Mutating a minibinder against a bacterial acetyltransferase

Target, a bacterial acetyltransferase or one domain of it: MIPKCGDNVFVGRSVEIKQWEKLSIGSNVSIHKQCYLDAGGGITIENDVSIAHQSSMISFEHAWDDAALPIRDNPVKYAPITIQSDVWIGCGCRILAGANIGSRAVVAAGAVVTKPVPPHTVVGGVPAKPIKSI

Starting minibinder, 66 residues: SSIEELEDAFEDQPEEMDAELQAEIEEFLENGEGDEGKEEEFVETITRMMDAMFAAPDAFFAAVNG

Predicted structure:
Amino acid sequence: MIPKCGDNVFVGRSVEIKQWEKLSIGSNVSIHKQCYLDAGGGITIENDVSIAHQSSMISFEHAWDDAALPIRDNPVKYAPITIQSDVWIGCGCRILAGANIGSRAVVAAGAVVTKPVPPHTVVGGVPAKPIKSI
Amino acid sequence: SSIEELEDAFEDQPEEMDAELQAEIEEFLENGEGDEGKEEEFVETITRMMDAMFAAPDAFFAAVNG
Repeated sequence: MIPKCGDNVFVGRSVEIKQWEKLSIGSNVSIHKQCYLDAGGGITIENDVSIAHQSSMISFEHAWDDAALPIRDNPVKYAPITIQSDVWIGCGCRILAGANIGSRAVVAAGAVVTKPVPPHTVVGGVPAKPIKSI
Repeated sequence: SSIEELEDAFEDQPEEMDAELQAEIEEFLENGEGDEGKEEEFVETITRMMDAMFAAPDAFFAAVNG
């Protein structure tokens, strides 16, 4: 159960959410089918956000990407993800730990967001870079 | 559940809206960068599409919440 969840929230088919207790969602938010959210380091989604299908948000790094076996000495780095209001995230995006997506940002499909996205900006690519201010 | 039924009824509609927004971005990247008129048209188009997406939700949002 999501501890903070506003009104008019849609979660599509086959969406997987880990660490629900650390997820906060505002109002008028859609998370489309087959998205993957792991809120281990915190995920905050404000109002008026649309996340297209098959995108992922994982709010930590290193523990699970590098090894077939657990490595007890490898640190897991947690860093919150924040998605401000009025944001569209295209399909197949990867939003990495610590990302802060500014209000009225547009993240083009397939982008990998590694750095803060300024408000009123269209970004895209791997790694995501500004395309145009709006 | 009723939410699952609504998802089935409107599943293609969200994908078409997303595809249209993405297509505008791709068109701009192919033909619009550096052209002042096309850059202005892109900003106006994306702004209109974002406003429509959130200010007047389509029947899908209304059905899910009604």

The binder lays two helices across the target's strands and loops. Target W88, V106 and V122 offer a nonpolar surface, with charged R13, K33, D48, R104 and K132 elsewhere in the site. All structures and binding outcomes here come from computation, and none has been measured. Each step mutates the current lead, the best design so far.

Step 1. What does F54Q do, replacing a helix 2 ring that rests against target D48, V49, S50, D86 and V87? Result: Computed binding goes down sharply, and the starting design remains the current lead. The variant has no reliable placement, suggesting that in this sequence the ring helps hold helix 2 on the target.

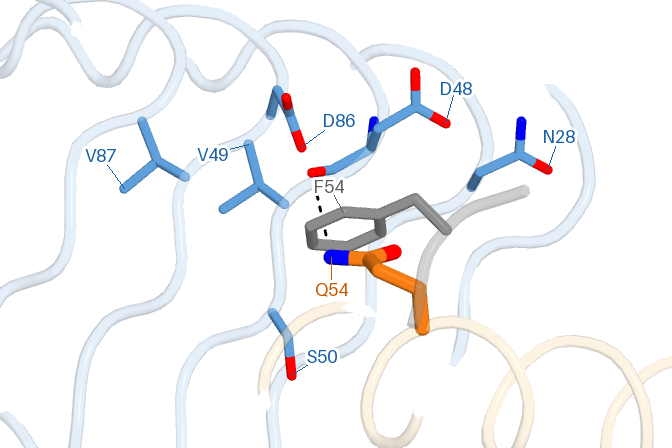
F54Q near target D48, S50, D86 and V87, with the old side chain gray, the new one orange and target residues blue. Only one of the repeated predictions is pictured each time, with dashes for its possible hydrogen bonds; the text follows the consensus of the predictions, so the two can differ.

Step 2. In helix 1, E15 forms a salt bridge with target K33, Q22 hydrogen-bonds to the backbone of target A109, and L29 touches target I131. How do E15K, Q22R and L29M fare? Result: Computed binding falls steeply, and the mutations are dropped. No dependable complex emerges. Repulsion between the new lysine and target K33 is plausible, though the three effects cannot be separated.

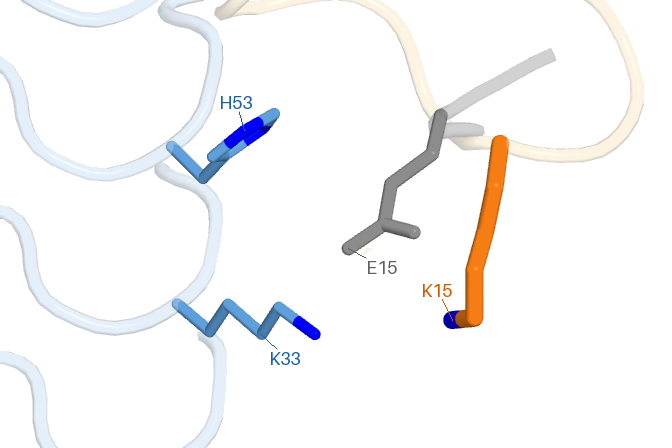
E15K by target K33 and H53, overlaid on the earlier design's pose.

Step 3. Binder L21 touches target W88, binder F28 meets target I131 and K132, and P57 in helix 2 has no steady partner. What follows from L21M, F28Y and P57R? Result: Computed binding goes up, and all three enter the current lead. M21 reaches target V106 as well as W88, while Y28 keeps the old ring's partners. R57 forms a salt bridge with target D48 and a hydrogen bond to the backbone of target N28. Elsewhere, binder E11 gains contacts and binder F54 loses target V49 and S50. The new charge pair and broader packing may both contribute.

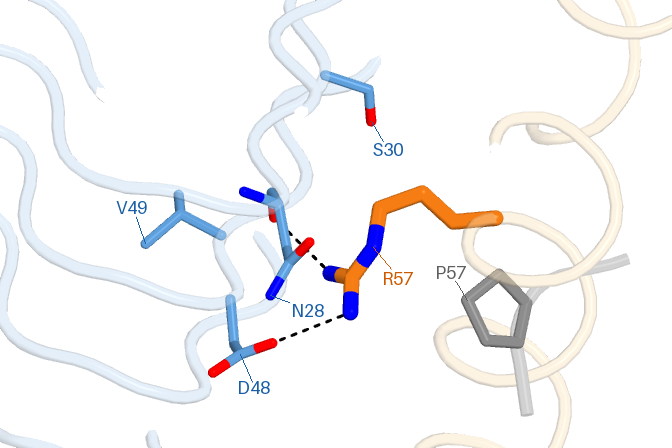
P57R with target N28, S30, D48 and V49.

Step 4. What happens with F42M and V43L in helix 2, where both old residues lean on target K132 and the valine also meets I134? Result: A large drop in computed binding leaves the current lead unchanged. M42 only grazes target K132, and L43 keeps K132 but loses I134. Binder I25, Y28 and L29 also lose contacts, so the mutated pair may help position helix 1.

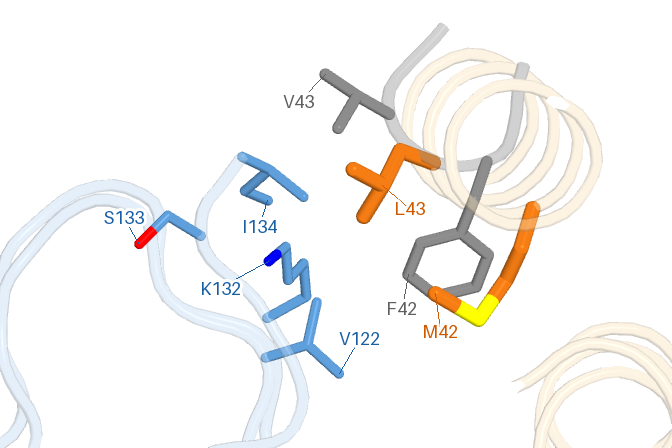
F42M and V43L beside target V122, K132 and I134.

Step 5. Binder P14 sits against target H32 and A52, binder M21 covers target W88 and V106, and binder M49 just brushes that tryptophan. What is the effect of P14Y, M21D and M49L? Result: Computed binding goes far down, and none is kept. The binder cannot be placed with confidence. One likely cost is putting a charged aspartate against a nonpolar patch.

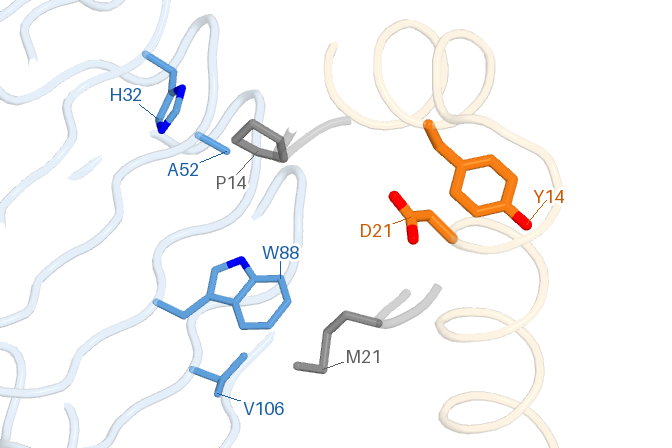
M21D and P14Y near target H32, A52, W88 and V106, overlaid on the earlier design's pose.

Step 6. Binder E11 hydrogen-bonds with target R13, H32 and K33, binder I25 touches target V122, and binder F61 lies on target N8, V9, F10 and N28. Where do E11Q, I25Y and F61A take the design? Result: Computed binding drops heavily, so the current lead stands. With the bound arrangement uncertain, the lost charge, the bulkier residue at 25 and the missing ring at 61 are all possible causes.

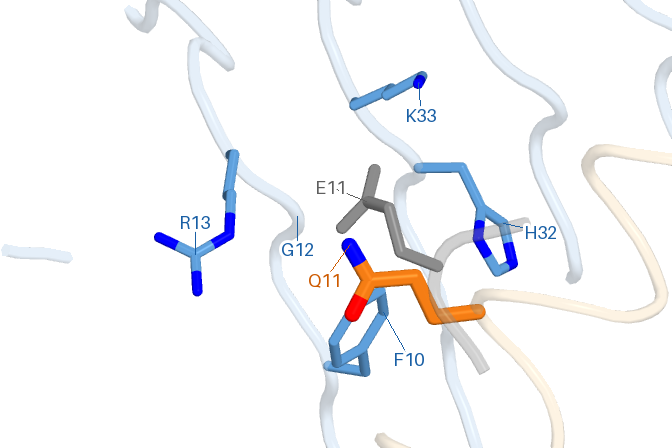
E11Q among target F10, R13, H32 and K33.

Step 7. How does F42A alone affect a position whose ring lies against target K132? Result: Computed binding goes down, and F42 stays. Alanine makes no lasting target contact, although binder I25 picks up target I131 and binder I46 picks up target V122. These gains apparently fall short of replacing the ring's packing along the lysine.

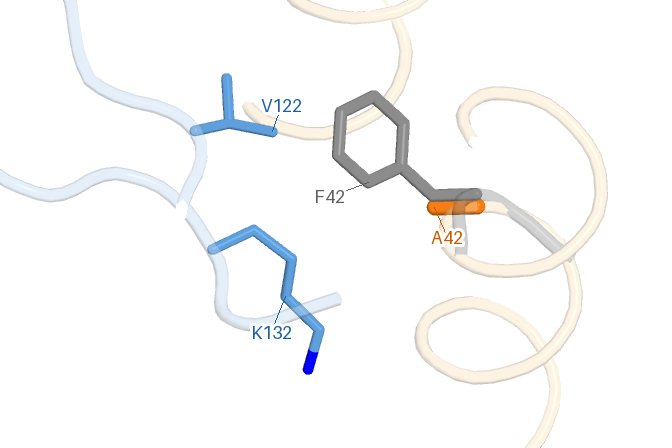
F42A with target V122 and K132.

Step 8. Binder E11 engages the target loops around R13 and K33, binder V43 touches target K132 and I134, and binder R57 pairs with target D48. What comes of E11S, V43F and R57D? Result: The loss in computed binding is large, and the set is discarded. No trustworthy pose is found. Aspartate at 57 could repel target D48, while serine may be too short and phenylalanine too bulky for their sites.

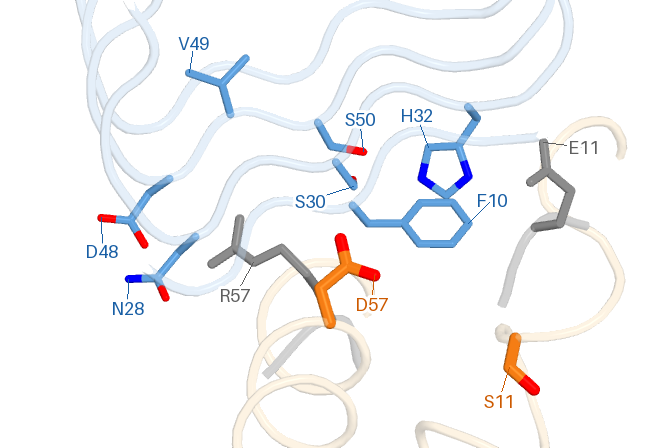
R57D and E11S near target F10, N28, H32 and D48, overlaid on the earlier design's pose.

Step 9. What about F42Q, which puts an amide in place of the ring beside target K132? Result: Computed binding plunges, and the current lead is retained. The variant has no well-defined position on the target. Glutamine does worse than alanine, perhaps because it both removes the ring and brings a polar group into nonpolar packing.

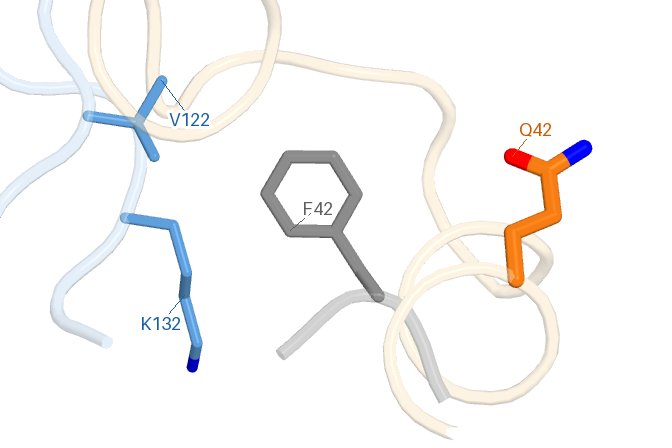
F42Q by target V122 and K132, overlaid on the earlier design's pose.

Step 10. Binder Y28 and F42 both touch target K132, the tyrosine also meets target I131, and binder R57 holds target N28 and D48. How does the design respond to Y28D, F42W and R57Q? Result: Computed binding goes down a long way, and nothing carries forward. The modelled complex is unreliable. Losing one ring, enlarging another and removing a salt bridge could each be responsible.

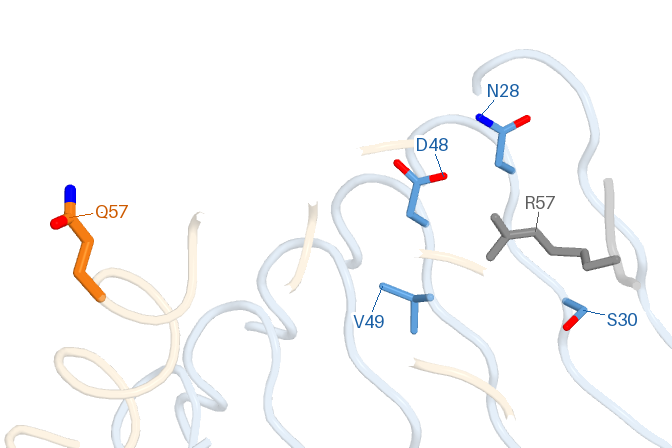
R57Q near target N28, S30 and D48, overlaid on the earlier design's pose.

Step 11. Binder D18 hydrogen-bonds to target W88 and the C91 backbone, binder M50 lies on target W88, R104 and V106, and binder F61 covers the patch around target V9. What do D18L, M50F and F61H bring? Result: Computed binding is much lower, and all three are set aside. No convincing pose appears. Leucine cannot make the aspartate's side-chain hydrogen bonds, and a rigid ring may fit poorly where methionine can bend, but no single cause is isolated.

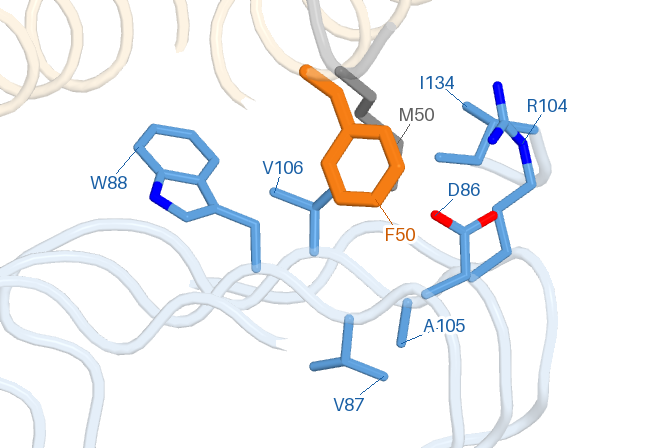
M50F among target D86, W88, R104 and V106.

Step 12. In helix 2, T47 only skims target R104, while F54 rests on target D86 and V87. What happens when T47D accompanies F54Q? Result: Computed binding rises, making this the current lead. D47 forms a salt bridge with target R104, and Q54 lightly touches target N28 and D48. Binder M53 gains target S50, while binder R57 loses its salt bridge. F54Q alone is very costly in step 1, so the new charge pair, the step 3 mutations or both probably make the ring dispensable.

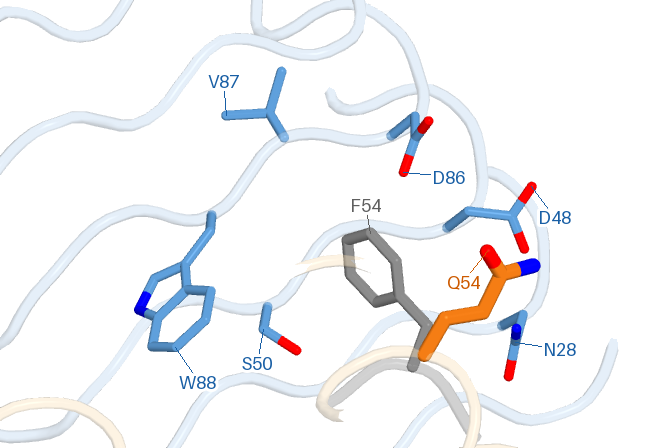
F54Q with target N28, D48, D86 and V87.

Step 13. Binder E15 pairs with target K33 and touches target H53, and binder F42 meets target K132. How do E15Q and F42Y compare? Result: Computed binding goes down steeply, and neither is adopted. Q15 keeps target H53 but loses the salt bridge. Y42 still touches target K132, yet binder I25, L29 and V43 lose contacts. The missing charge may matter, and the added hydroxyl may disturb nearby packing.

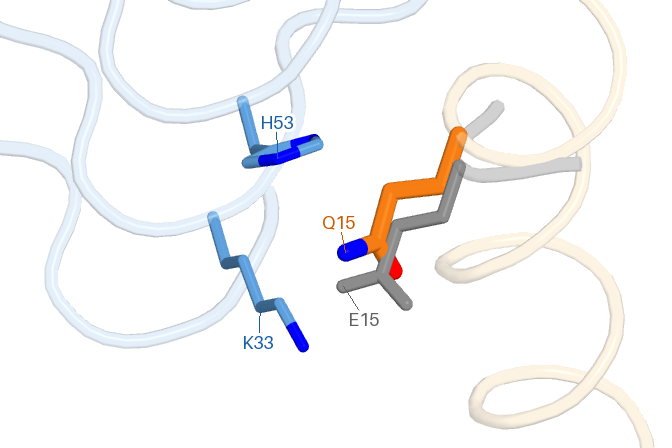
E15Q beside target K33 and H53.

Step 14. Binder E15 and D51 form salt bridges with target K33 and R104 respectively, and binder Y28 lies on target I131 and K132. What results from E15A, Y28T and D51Y? Result: Computed binding falls far below that of the current lead, which stays. The binder's placement is uncertain, plausibly because two charge pairs and an aromatic contact are disrupted together.

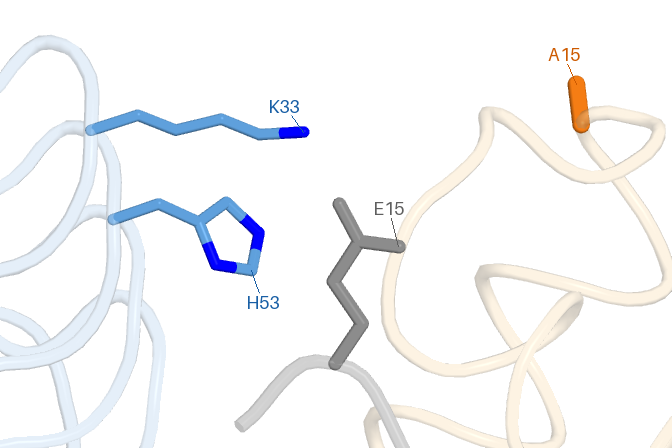
E15A near target K33 and H53, overlaid on the earlier design's pose.

Step 15. Binder E11 hydrogen-bonds to the target backbone at R13 and K33, binder Q22 grazes target A108 and A109, and binder N65 hydrogen-bonds to target N8. What do E11A, Q22F and N65S change? Result: They send computed binding sharply down and are left behind. The prediction settles on no clear pose. Lost hydrogen bonds at 11 or 65 are a reasonable explanation, though the new ring could also interfere.

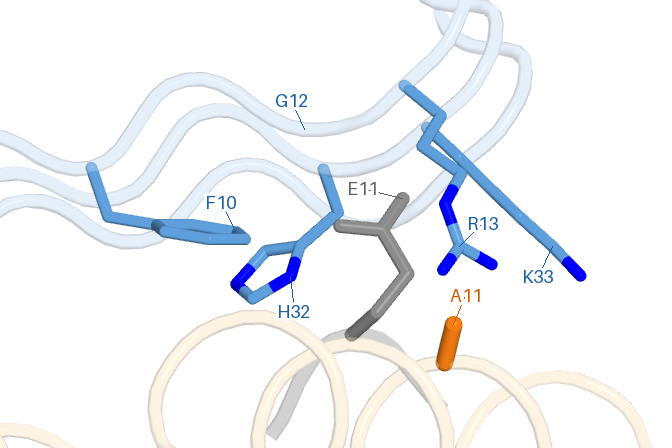
E11A with target F10, G12, R13 and K33.

Step 16. What does P14M do in helix 1, where the proline touches target H32? Result: Computed binding goes up, and M14 joins the current lead. Methionine keeps target H32 and extends to S50 and A52. Its flexible side chain probably fills space that proline leaves open, and restoring a backbone NH may steady the helix. The loss in step 5, which includes P14Y, therefore does not mean that this position needs proline.

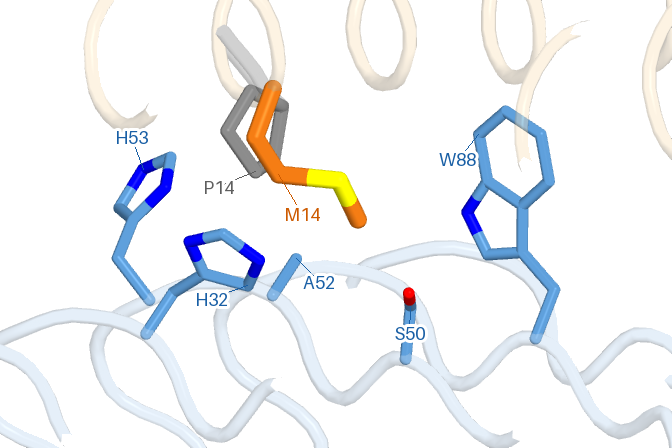
P14M among target H32, S50, A52 and W88.

Step 17. Binder E11 now touches target F10 and hydrogen-bonds to target H32 and the K33 backbone. How does E11Y fare? Result: Computed binding declines, so E11 is retained. Tyrosine touches only target K33, and binder D18 loses its contacts with target A52, G90 and C91. The ring seems unable to replace glutamate's hydrogen bonds and may shift helix 1.

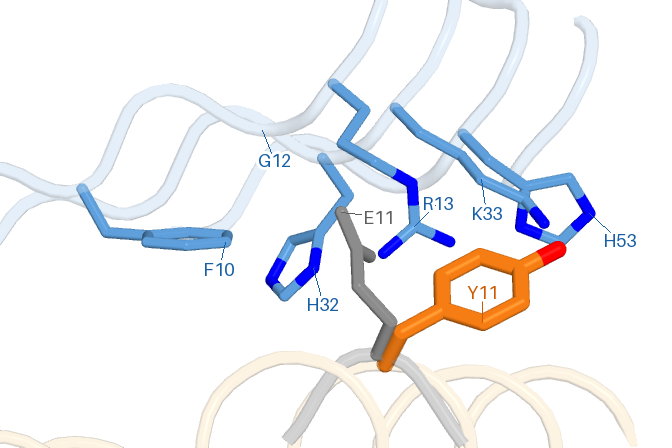
E11Y near target F10, H32, K33 and H53.

The best design is the one from step 16. It carries P14M, L21M, F28Y, T47D, F54Q and P57R, and its computed binding is far above the start's.

Final sequence: SSIEELEDAFEDQMEEMDAEMQAEIEEYLENGEGDEGKEEEFVETIDRMMDAMQAARDAFFAAVNG

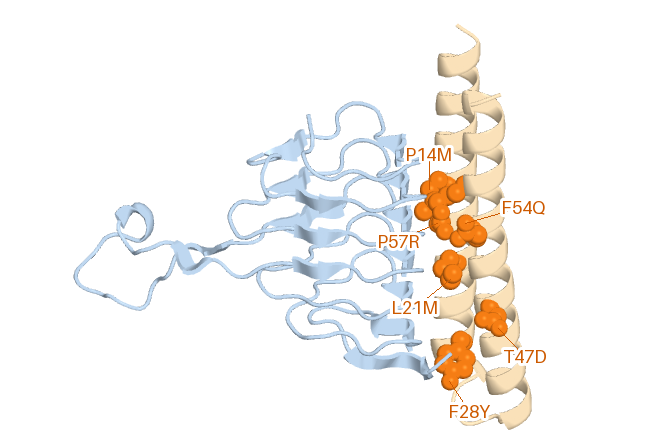
The final complex, with the target pale blue, the binder pale orange and side chains that differ from the start as orange spheres.

What does this target want from a binder? The predictions favor flexible nonpolar side chains at the center: binder M21 and M50 on target W88 and V106, and binder M14 across target H32, S50 and A52. Of the retained mutations, only P14M is shown to help on its own. The target patch of V122, I131, K132 and I134 is covered by binder I25, Y28, L29, F42 and V43, with the clearest evidence for phenylalanine at 42.

Around this packing, the favored design matches charges, with binder E15 facing target K33, binder D47 and D51 facing target R104, and binder R57 hydrogen-bonding around target D48. Binder E11 and D18 supply carboxylates that hydrogen-bond to target loops. Most of these preferences are inferred from grouped mutations.

The predictions argue against a small or polar residue at binder position 42 and tyrosine at 11 and, less directly, against a charge at 21 or reversed charges at 15 and 57. They favor giving up the ring at 54 only when other contacts, such as those of binder D47 and R57, are there to support helix 2.